Designing a minibinder for a BsuPI domain protein

The surface this binder covered was a patchwork of loops, strands and short helices, with aromatic and aliphatic side chains set among acidic ones. It belongs to an intracellular proteinase inhibitor BsuPI domain-containing protein from a Blastocatellia bacterium.

Target sequence: MSYCAPKKEKPMSDHSISIEVKCKNNPGCLFDGEDIFIEIFIINKGSSDVGYPLEFAKEKGPSVRLIDTETKNESSLSTHLADWDLKEEFTTIKPGASVSFEWVITDEELKQFGHKYVDLTVEVGLADSIRYKGEIVEFSGTGTTRIVSKDKPKEPTPQF

Starting binder, 85 residues: LRFYRRAIEEIFLRAESDPEERLYAARMLRMIRFLEREYEARIRRARNRRERRALRREAFVLIRIMVADYRQRLRRMRRMRRRRQ

Predicted starting complex, target first:
Amino acid sequence: MSYCAPKKEKPMSDHSISIEVKCKNNPGCLFDGEDIFIEIFIINKGSSDVGYPLEFAKEKGPSVRLIDTETKNESSLSTHLADWDLKEEFTTIKPGASVSFEWVITDEELKQFGHKYVDLTVEVGLADSIRYKGEIVEFSGTGTTRIVSKDKPKEPTPQF
Amino acid sequence: LRFYRRAIEEIFLRAESDPEERLYAARMLRMIRFLEREYEARIRRARNRRERRALRREAFVLIRIMVADYRQRLRRMRRMRRRRQ
Repeated sequence: MSYCAPKKEKPMSDHSISIEVKCKNNPGCLFDGEDIFIEIFIINKGSSDVGYPLEFAKEKGPSVRLIDTETKNESSLSTHLADWDLKEEFTTIKPGASVSFEWVITDEELKQFGHKYVDLTVEVGLADSIRYKGEIVEFSGTGTTRIVSKDKPKEPTPQF
Repeated sequence: LRFYRRAIEEIFLRAESDPEERLYAARMLRMIRFLEREYEARIRRARNRRERRALRREAFVLIRIMVADYRQRLRRMRRMRRRRQ
């Protein structure tokens, strides 16, 4: 009896990686007219080691989408060219652990929508080939934060 | 072609003595040299003058984009370095 190989569905990867974004030394993510420095966390919430191409990600940078909360206008900030040899340099992230890297969003980029106050949703995206359980699999994920001008007035409660 | 050489010179000259910048410049130069090799091979295989001109134009535009990207990446790199100091 010949072995009839089962129709292989591509194994559903069970890695559980999340992306979190925080402003460095700025817990409220307040814009004061200067550059904003963010930290991007890559968190392994799964049960097996993940190999993440961290040096490639650092050189390339994240995809950053700035979304004006009032108008919903968007601006995408480009990633950068990076050495593709770095894609094979994996950093191990053990279950429950994380790695992180820094990025800068410049004052000019934050002010591009032309409002008196900055009030943006910042969506940070990563898309990379990772190593998981001895295989190379594709990962994509996003994290968000909100950047608001330090001196933006809170909207008063309406009185009728 | 001259635009490859000019791009290589600009990348080399813009890098400061900082080790991170020099490493990034070296990587960018490697990518430009790879691109040069790929385009020159495609140009040699081109069937006519129109195709050769199109390939050269493509390469020129791509190199300009790469140099512009390199400048911007250096600016981010320097901004991040300044904060750490």

The binder's second helix lay by the target's Glu59 and the stretch from Leu81 to Leu86. Its third helix ran past the target's His80 toward Trp103, Val104 and Phe37. Every structure and outcome here was computed, and none was measured in a lab. Each variant was built on the best design so far and compared with it. Swaps are always in the binder, and the residues they touch are the target's.

1. The first variant changed arginine 75 to glycine and arginine 79 to phenylalanine. Arg75 had no lasting contact, while Arg79 touched Asp35 and Thr106 and formed salt bridges with Asp35 and Asp107. With these swaps, the predicted association deteriorated sharply. The binder could no longer be placed reliably. Glycine may have weakened the third helix, or the ring may have suited the acidic patch poorly.

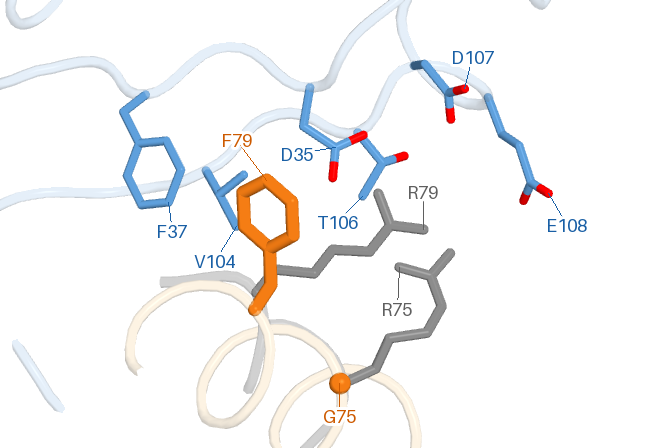
Arginine 79 to phenylalanine and arginine 75 to glycine near the target's Asp35, Thr106 and Asp107, with old side chains gray, new ones orange and target residues blue. Each close-up shows one of several predicted models, with close polar atoms joined by dashes; some don't hold up in repeat predictions, and the text doesn't count them.

2. Next came methionine 80 to isoleucine, where the methionine rested against Phe37, Glu102, Trp103 and Val104. With isoleucine in place, the binder was predicted to bind better, and this became the best design so far. Isoleucine kept the same neighbors, and the binder's Arg30 lost its salt bridge to Asp85. The contacts do not explain the gain, though a stiffer side chain may suit this largely hydrophobic patch.

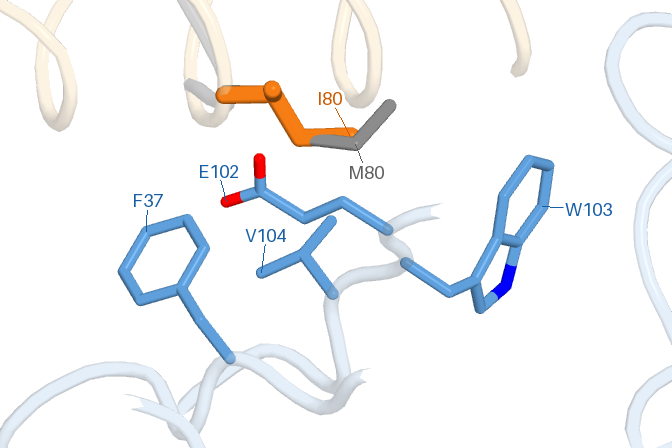
Methionine 80 to isoleucine beside the target's Phe37, Glu102, Trp103 and Val104.

3. This variant changed arginine 73 to tyrosine. The arginine hydrogen-bonded to the backbone of Lys58 and Glu59 and lay against His80 and Trp103. In predicted binding, the swap left the binder far behind the best design so far. Tyrosine touched Glu59 and His80 but made no backbone bonds, which probably require arginine's reach and hydrogen-bond donors.

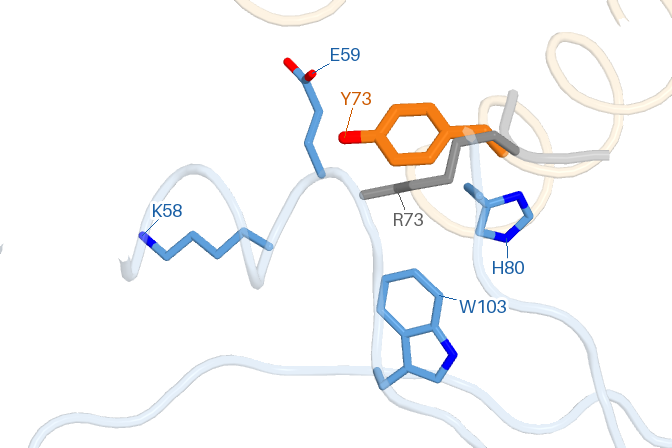
Arginine 73 to tyrosine among the target's Lys58, Glu59, His80 and Trp103.

4. Aspartate 69 to alanine replaced a residue that nestled against His80 and Leu81, hydrogen-bonding to the histidine and the leucine's backbone. As a result, much predicted affinity was lost. Alanine merely touched Leu81, suggesting that the carboxylate's hydrogen bonds had anchored the binder to this loop.

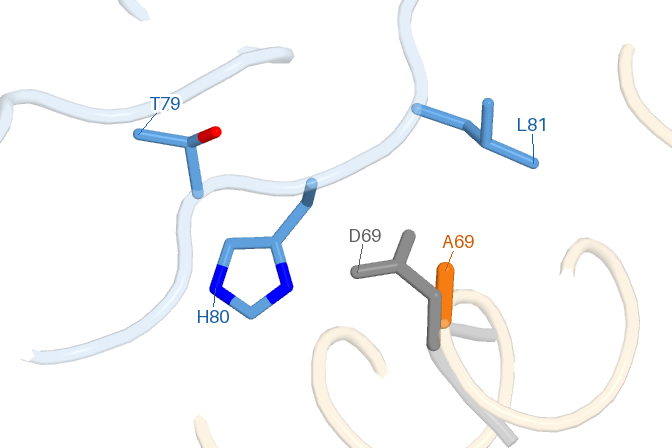
Aspartate 69 to alanine beside the target's Thr79, His80 and Leu81.

5. Arginine 75 to aspartate reversed the charge of a residue that by now formed a salt bridge with Glu108. With this swap, the modelled association seemed to hold, and the best design so far was kept. Aspartate only grazed Thr106, while the binder's Arg79 picked up Phe37 and Val104. The bridge was apparently dispensable.

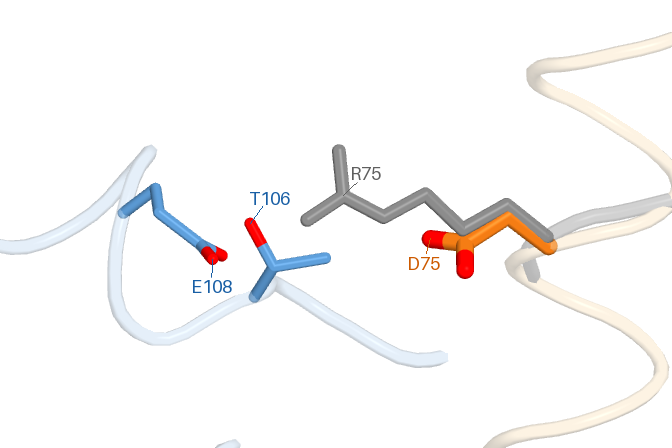
Arginine 75 to aspartate near the target's Thr106 and Glu108.

6. Arginine 75 to tyrosine put a ring in place of that same Glu108 partner. The resulting binder was expected to bind about as well, and the swap was not kept. Tyrosine leaned on Thr106, while the binder's Arg79 let go of Thr106 and Glu108. Since such different side chains were tolerated, position 75 probably contributed little.

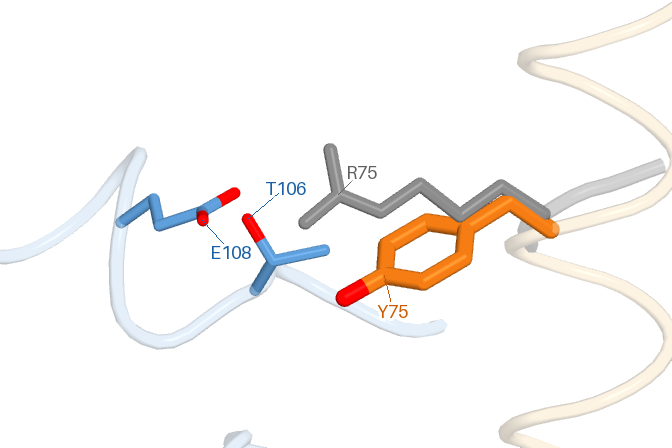
Arginine 75 to tyrosine near the target's Thr106 and Glu108.

7. This variant combined arginine 27 to histidine, aspartate 69 to threonine and arginine 73 to histidine. Arg27 formed salt bridges with Glu59 and Asp83 and touched Leu86, Asp69 held the His80 loop, and Arg73 bonded to the backbone of Lys58 and Glu59. For predicted binding, the combination was far inferior. His27 hydrogen-bonded to Glu59, Thr69 had only a bond from its own backbone to His80, and His73 kept nearby contacts without the backbone bonds. The losses at 69 and 73 were plausible causes, given the earlier single swaps.

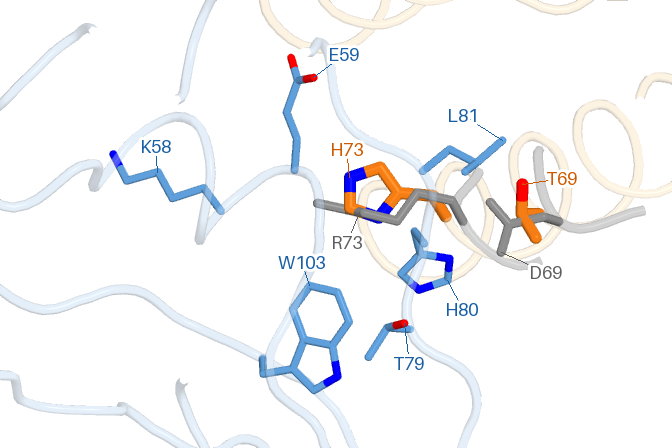
Arginine 73 to histidine and aspartate 69 to threonine near the target's Lys58, Glu59, His80 and Leu81.

8. Leucine 29 to valine, glutamine 72 to glutamate and arginine 73 to phenylalanine came together. Leu29 had no regular partner, Gln72 brushed His80, and Arg73 linked the Lys58 and Glu59 backbone to His80 and Trp103. Computed affinity fell steeply as a result. The binder shifted, Phe73 touched only Glu59, and neither Val29 nor Glu72 made steady contact. The binder's Tyr24 and Met66 also lost their hold on Leu81. Removing Arg73 was a likely contributor, though not isolated here.

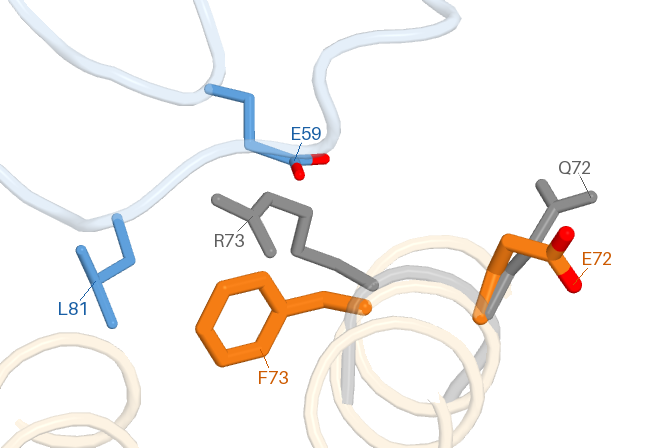
Arginine 73 to phenylalanine and glutamine 72 to glutamate near the target's Glu59 and Leu81, with the old binder laid onto the new pose.

9. The next swaps were aspartate 69 to asparagine, arginine 76 to tyrosine and arginine 84 to serine. Asp69 gripped the His80 loop, and Arg84 paired with Glu102. Arg76 lay across Trp103, hydrogen-bonded to His80 and the Val104 backbone, and formed a salt bridge with Glu109. With all three replaced, the predicted association weakened drastically. No dependable binding arrangement emerged, perhaps because several charged anchors went at once.

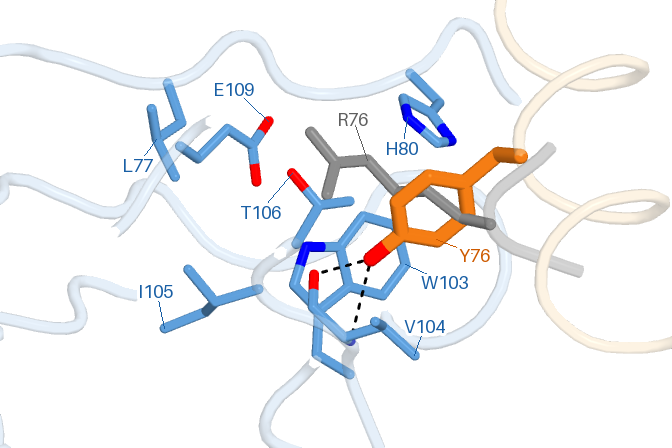
Arginine 76 to tyrosine among the target's His80, Trp103, Val104 and Glu109.

10. This variant changed arginine 76 to methionine, arginine 83 to valine and arginine 84 to valine. The old side chains reached the site between His80 and Glu109, the ring of Phe37, and Glu102, respectively. With these swaps in place, the binder was expected to bind much worse. Its position became uncertain. Methionine can mimic arginine's stem but not its charged tip, which may have mattered, though the valines could share the blame.

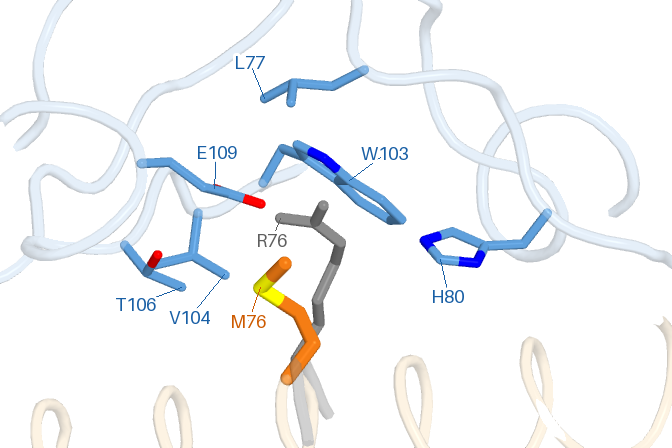
Arginine 76 to methionine near the target's His80, Trp103, Val104 and Glu109, with the variant laid onto the earlier design's pose.

11. Arginine 27 to histidine returned, paired with arginine 83 to histidine. Arg27 bridged to Glu59 and Asp83, and the binder's Arg83 rested on Phe37. In predicted binding, the pair came out ahead, and both swaps were carried forward. His27 hydrogen-bonded to Glu59 and still touched Asp83 and Leu86, His83 stayed against Phe37, and the binder's Arg30 regained Asp85. Compact rings may have fitted these spots better, but neither swap was tried alone.

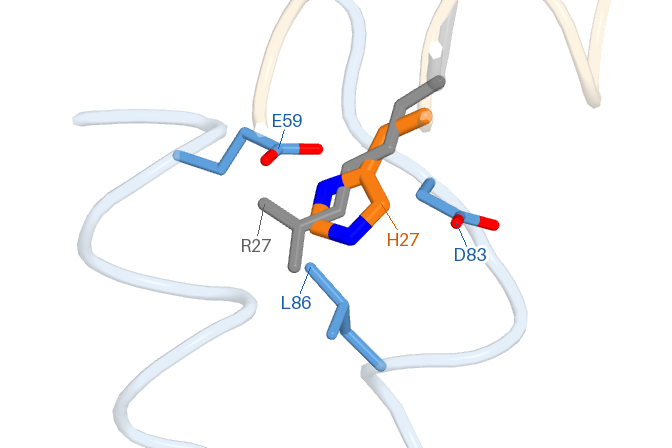
Arginine 27 to histidine beside the target's Glu59, Asp83 and Leu86.

12. Arginine 76 to lysine altered the residue spanning His80, Trp103, Val104 and Glu109. Predicted affinity was neither gained nor lost to any clear degree, and arginine stayed. Lysine gave up His80 but kept the contact with Trp103, the Val104 backbone bond and the Glu109 salt bridge. A long, positively charged side chain seemed sufficient.

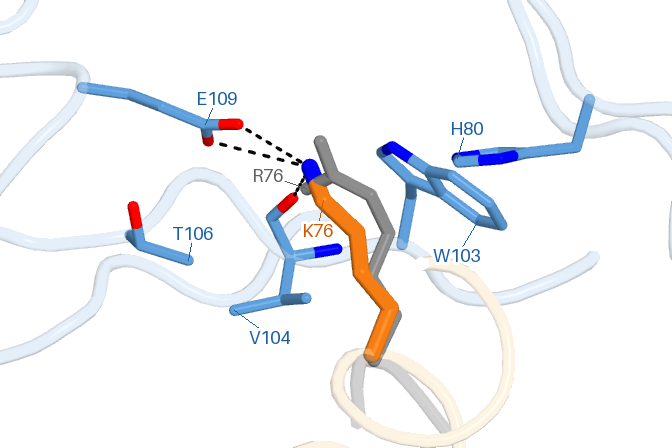
Arginine 76 to lysine among the target's His80, Trp103, Val104 and Glu109.

13. This variant combined phenylalanine 12 to isoleucine, arginine 30 to lysine and arginine 79 to isoleucine. Phe12 had no lasting target contact, Arg30 paired with Asp83 and Asp85, and Arg79 touched Phe37 and Thr106 while bridging to Asp35 and Glu108. With these swaps, the modelled association improved, and all three were kept. Ile12 stayed out of the interface, Lys30 preserved the salt bridges, and Ile79 settled against Asp35, Phe37 and Val104. The binder's Met28 also touched Leu81. Hydrophobic packing at 79 may have helped, but its share is unknown.

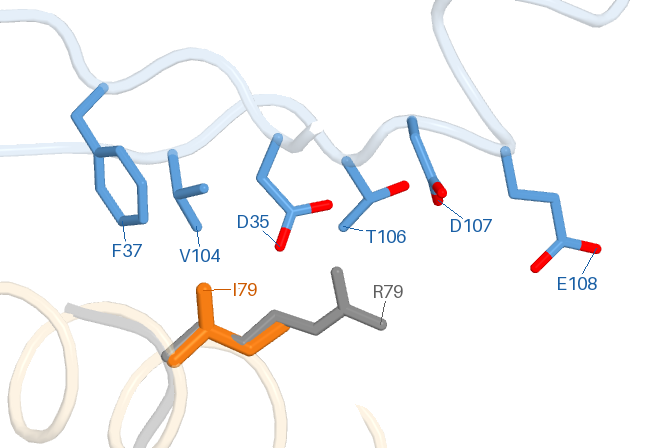
Arginine 79 to isoleucine near the target's Asp35, Phe37, Val104 and Glu108.

14. Aspartate 69 to asparagine was combined with arginine 76 to aspartate and isoleucine 79 to valine. Asp69 held His80 and Leu81, Arg76 reached Val104 and Glu109, and Ile79 covered Phe37. So altered, the binder was predicted to bind far more weakly. No convincing complex was found. Aspartate at 76 might repel Glu109, although the other swaps could also have hurt.

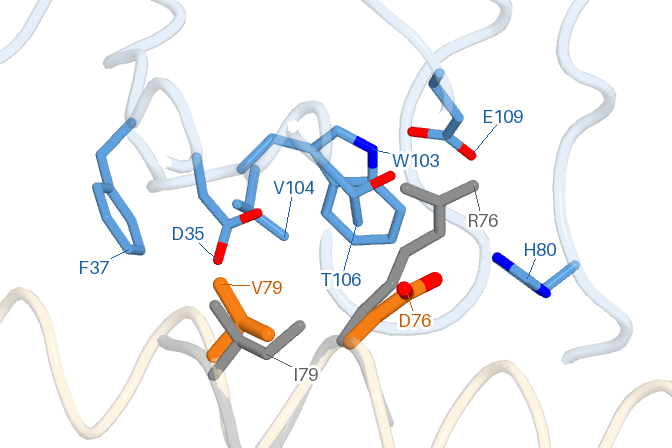
Arginine 76 to aspartate and isoleucine 79 to valine near the target's Phe37, Val104 and Glu109, with the variant laid onto the earlier design's pose.

15. Tyrosine 24 to leucine and lysine 30 to leucine both altered the second helix. Tyr24 lay against Glu59 and hydrogen-bonded to the Leu81 backbone, while Lys30 paired with Asp83 and Asp85. In expected binding, this variant fell well short of the best design so far. It had no trustworthy placement on the target. Leucine offers neither a hydroxyl nor a charge, and either loss could have been responsible.

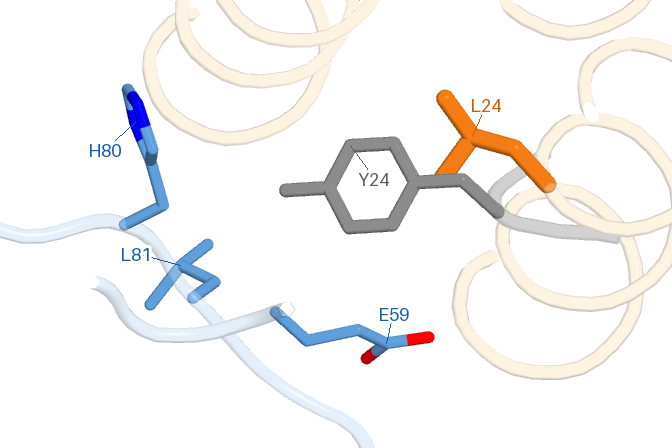
Tyrosine 24 to leucine near the target's Glu59, His80 and Leu81.

16. Arginine 76 to glutamine put a neutral side chain where arginine bonded to His80, the Val104 backbone and Glu109. As a result, predicted affinity dropped. Glutamine still bonded to His80 and touched Trp103 and Val104, but lacked the backbone bond and salt bridge. The binder's Tyr24 and Met28 also loosened from Leu81. Set beside lysine, this suggested that charge and reach mattered more than the His80 bond.

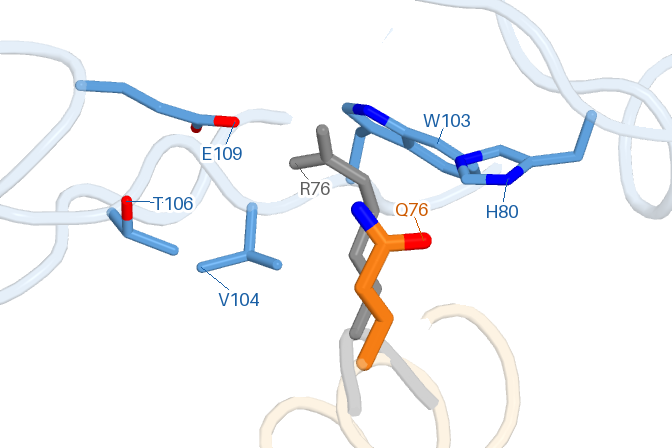
Arginine 76 to glutamine among the target's His80, Trp103, Val104 and Glu109.

The best design overall was variant 13, which carried Ile12, His27, Lys30, Ile79, Ile80 and His83. Its interface was modelled with confidence, and it was predicted to bind far better than the starting design.

Final binder: LRFYRRAIEEIILRAESDPEERLYAAHMLKMIRFLEREYEARIRRARNRRERRALRREAFVLIRIMVADYRQRLRRMRIIRRHRQ

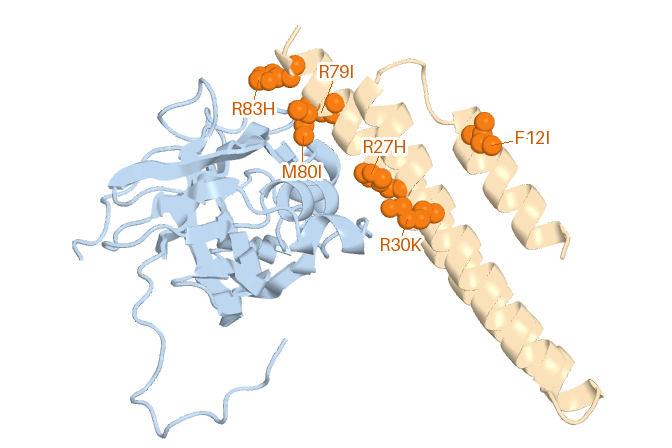
The whole final complex, with the target pale blue, the binder pale orange and side chains that differ from the start as orange spheres.

The predictions favored a polar core on the binder's third helix: aspartate at 69 for the target's His80 and Leu81, arginine at 73 for its Lys58 and Glu59 backbone, and arginine or lysine at 76 for its Val104 backbone and Glu109. They also favored isoleucine at 80, by the target's Trp103 and Val104, while position 75 tolerated both an acid and a ring.

With evidence only from combined swaps, they favored isoleucine at 79 and histidine at 83 against the target's Phe37, histidine at 27 by its Glu59, tyrosine at 24 by its Leu81, and a positive charge at 30 facing its Asp83 and Asp85. The changes to avoid, by these predictions, were removing the carboxylate at 69, putting a ring at 73 and giving up the positive charge at 76.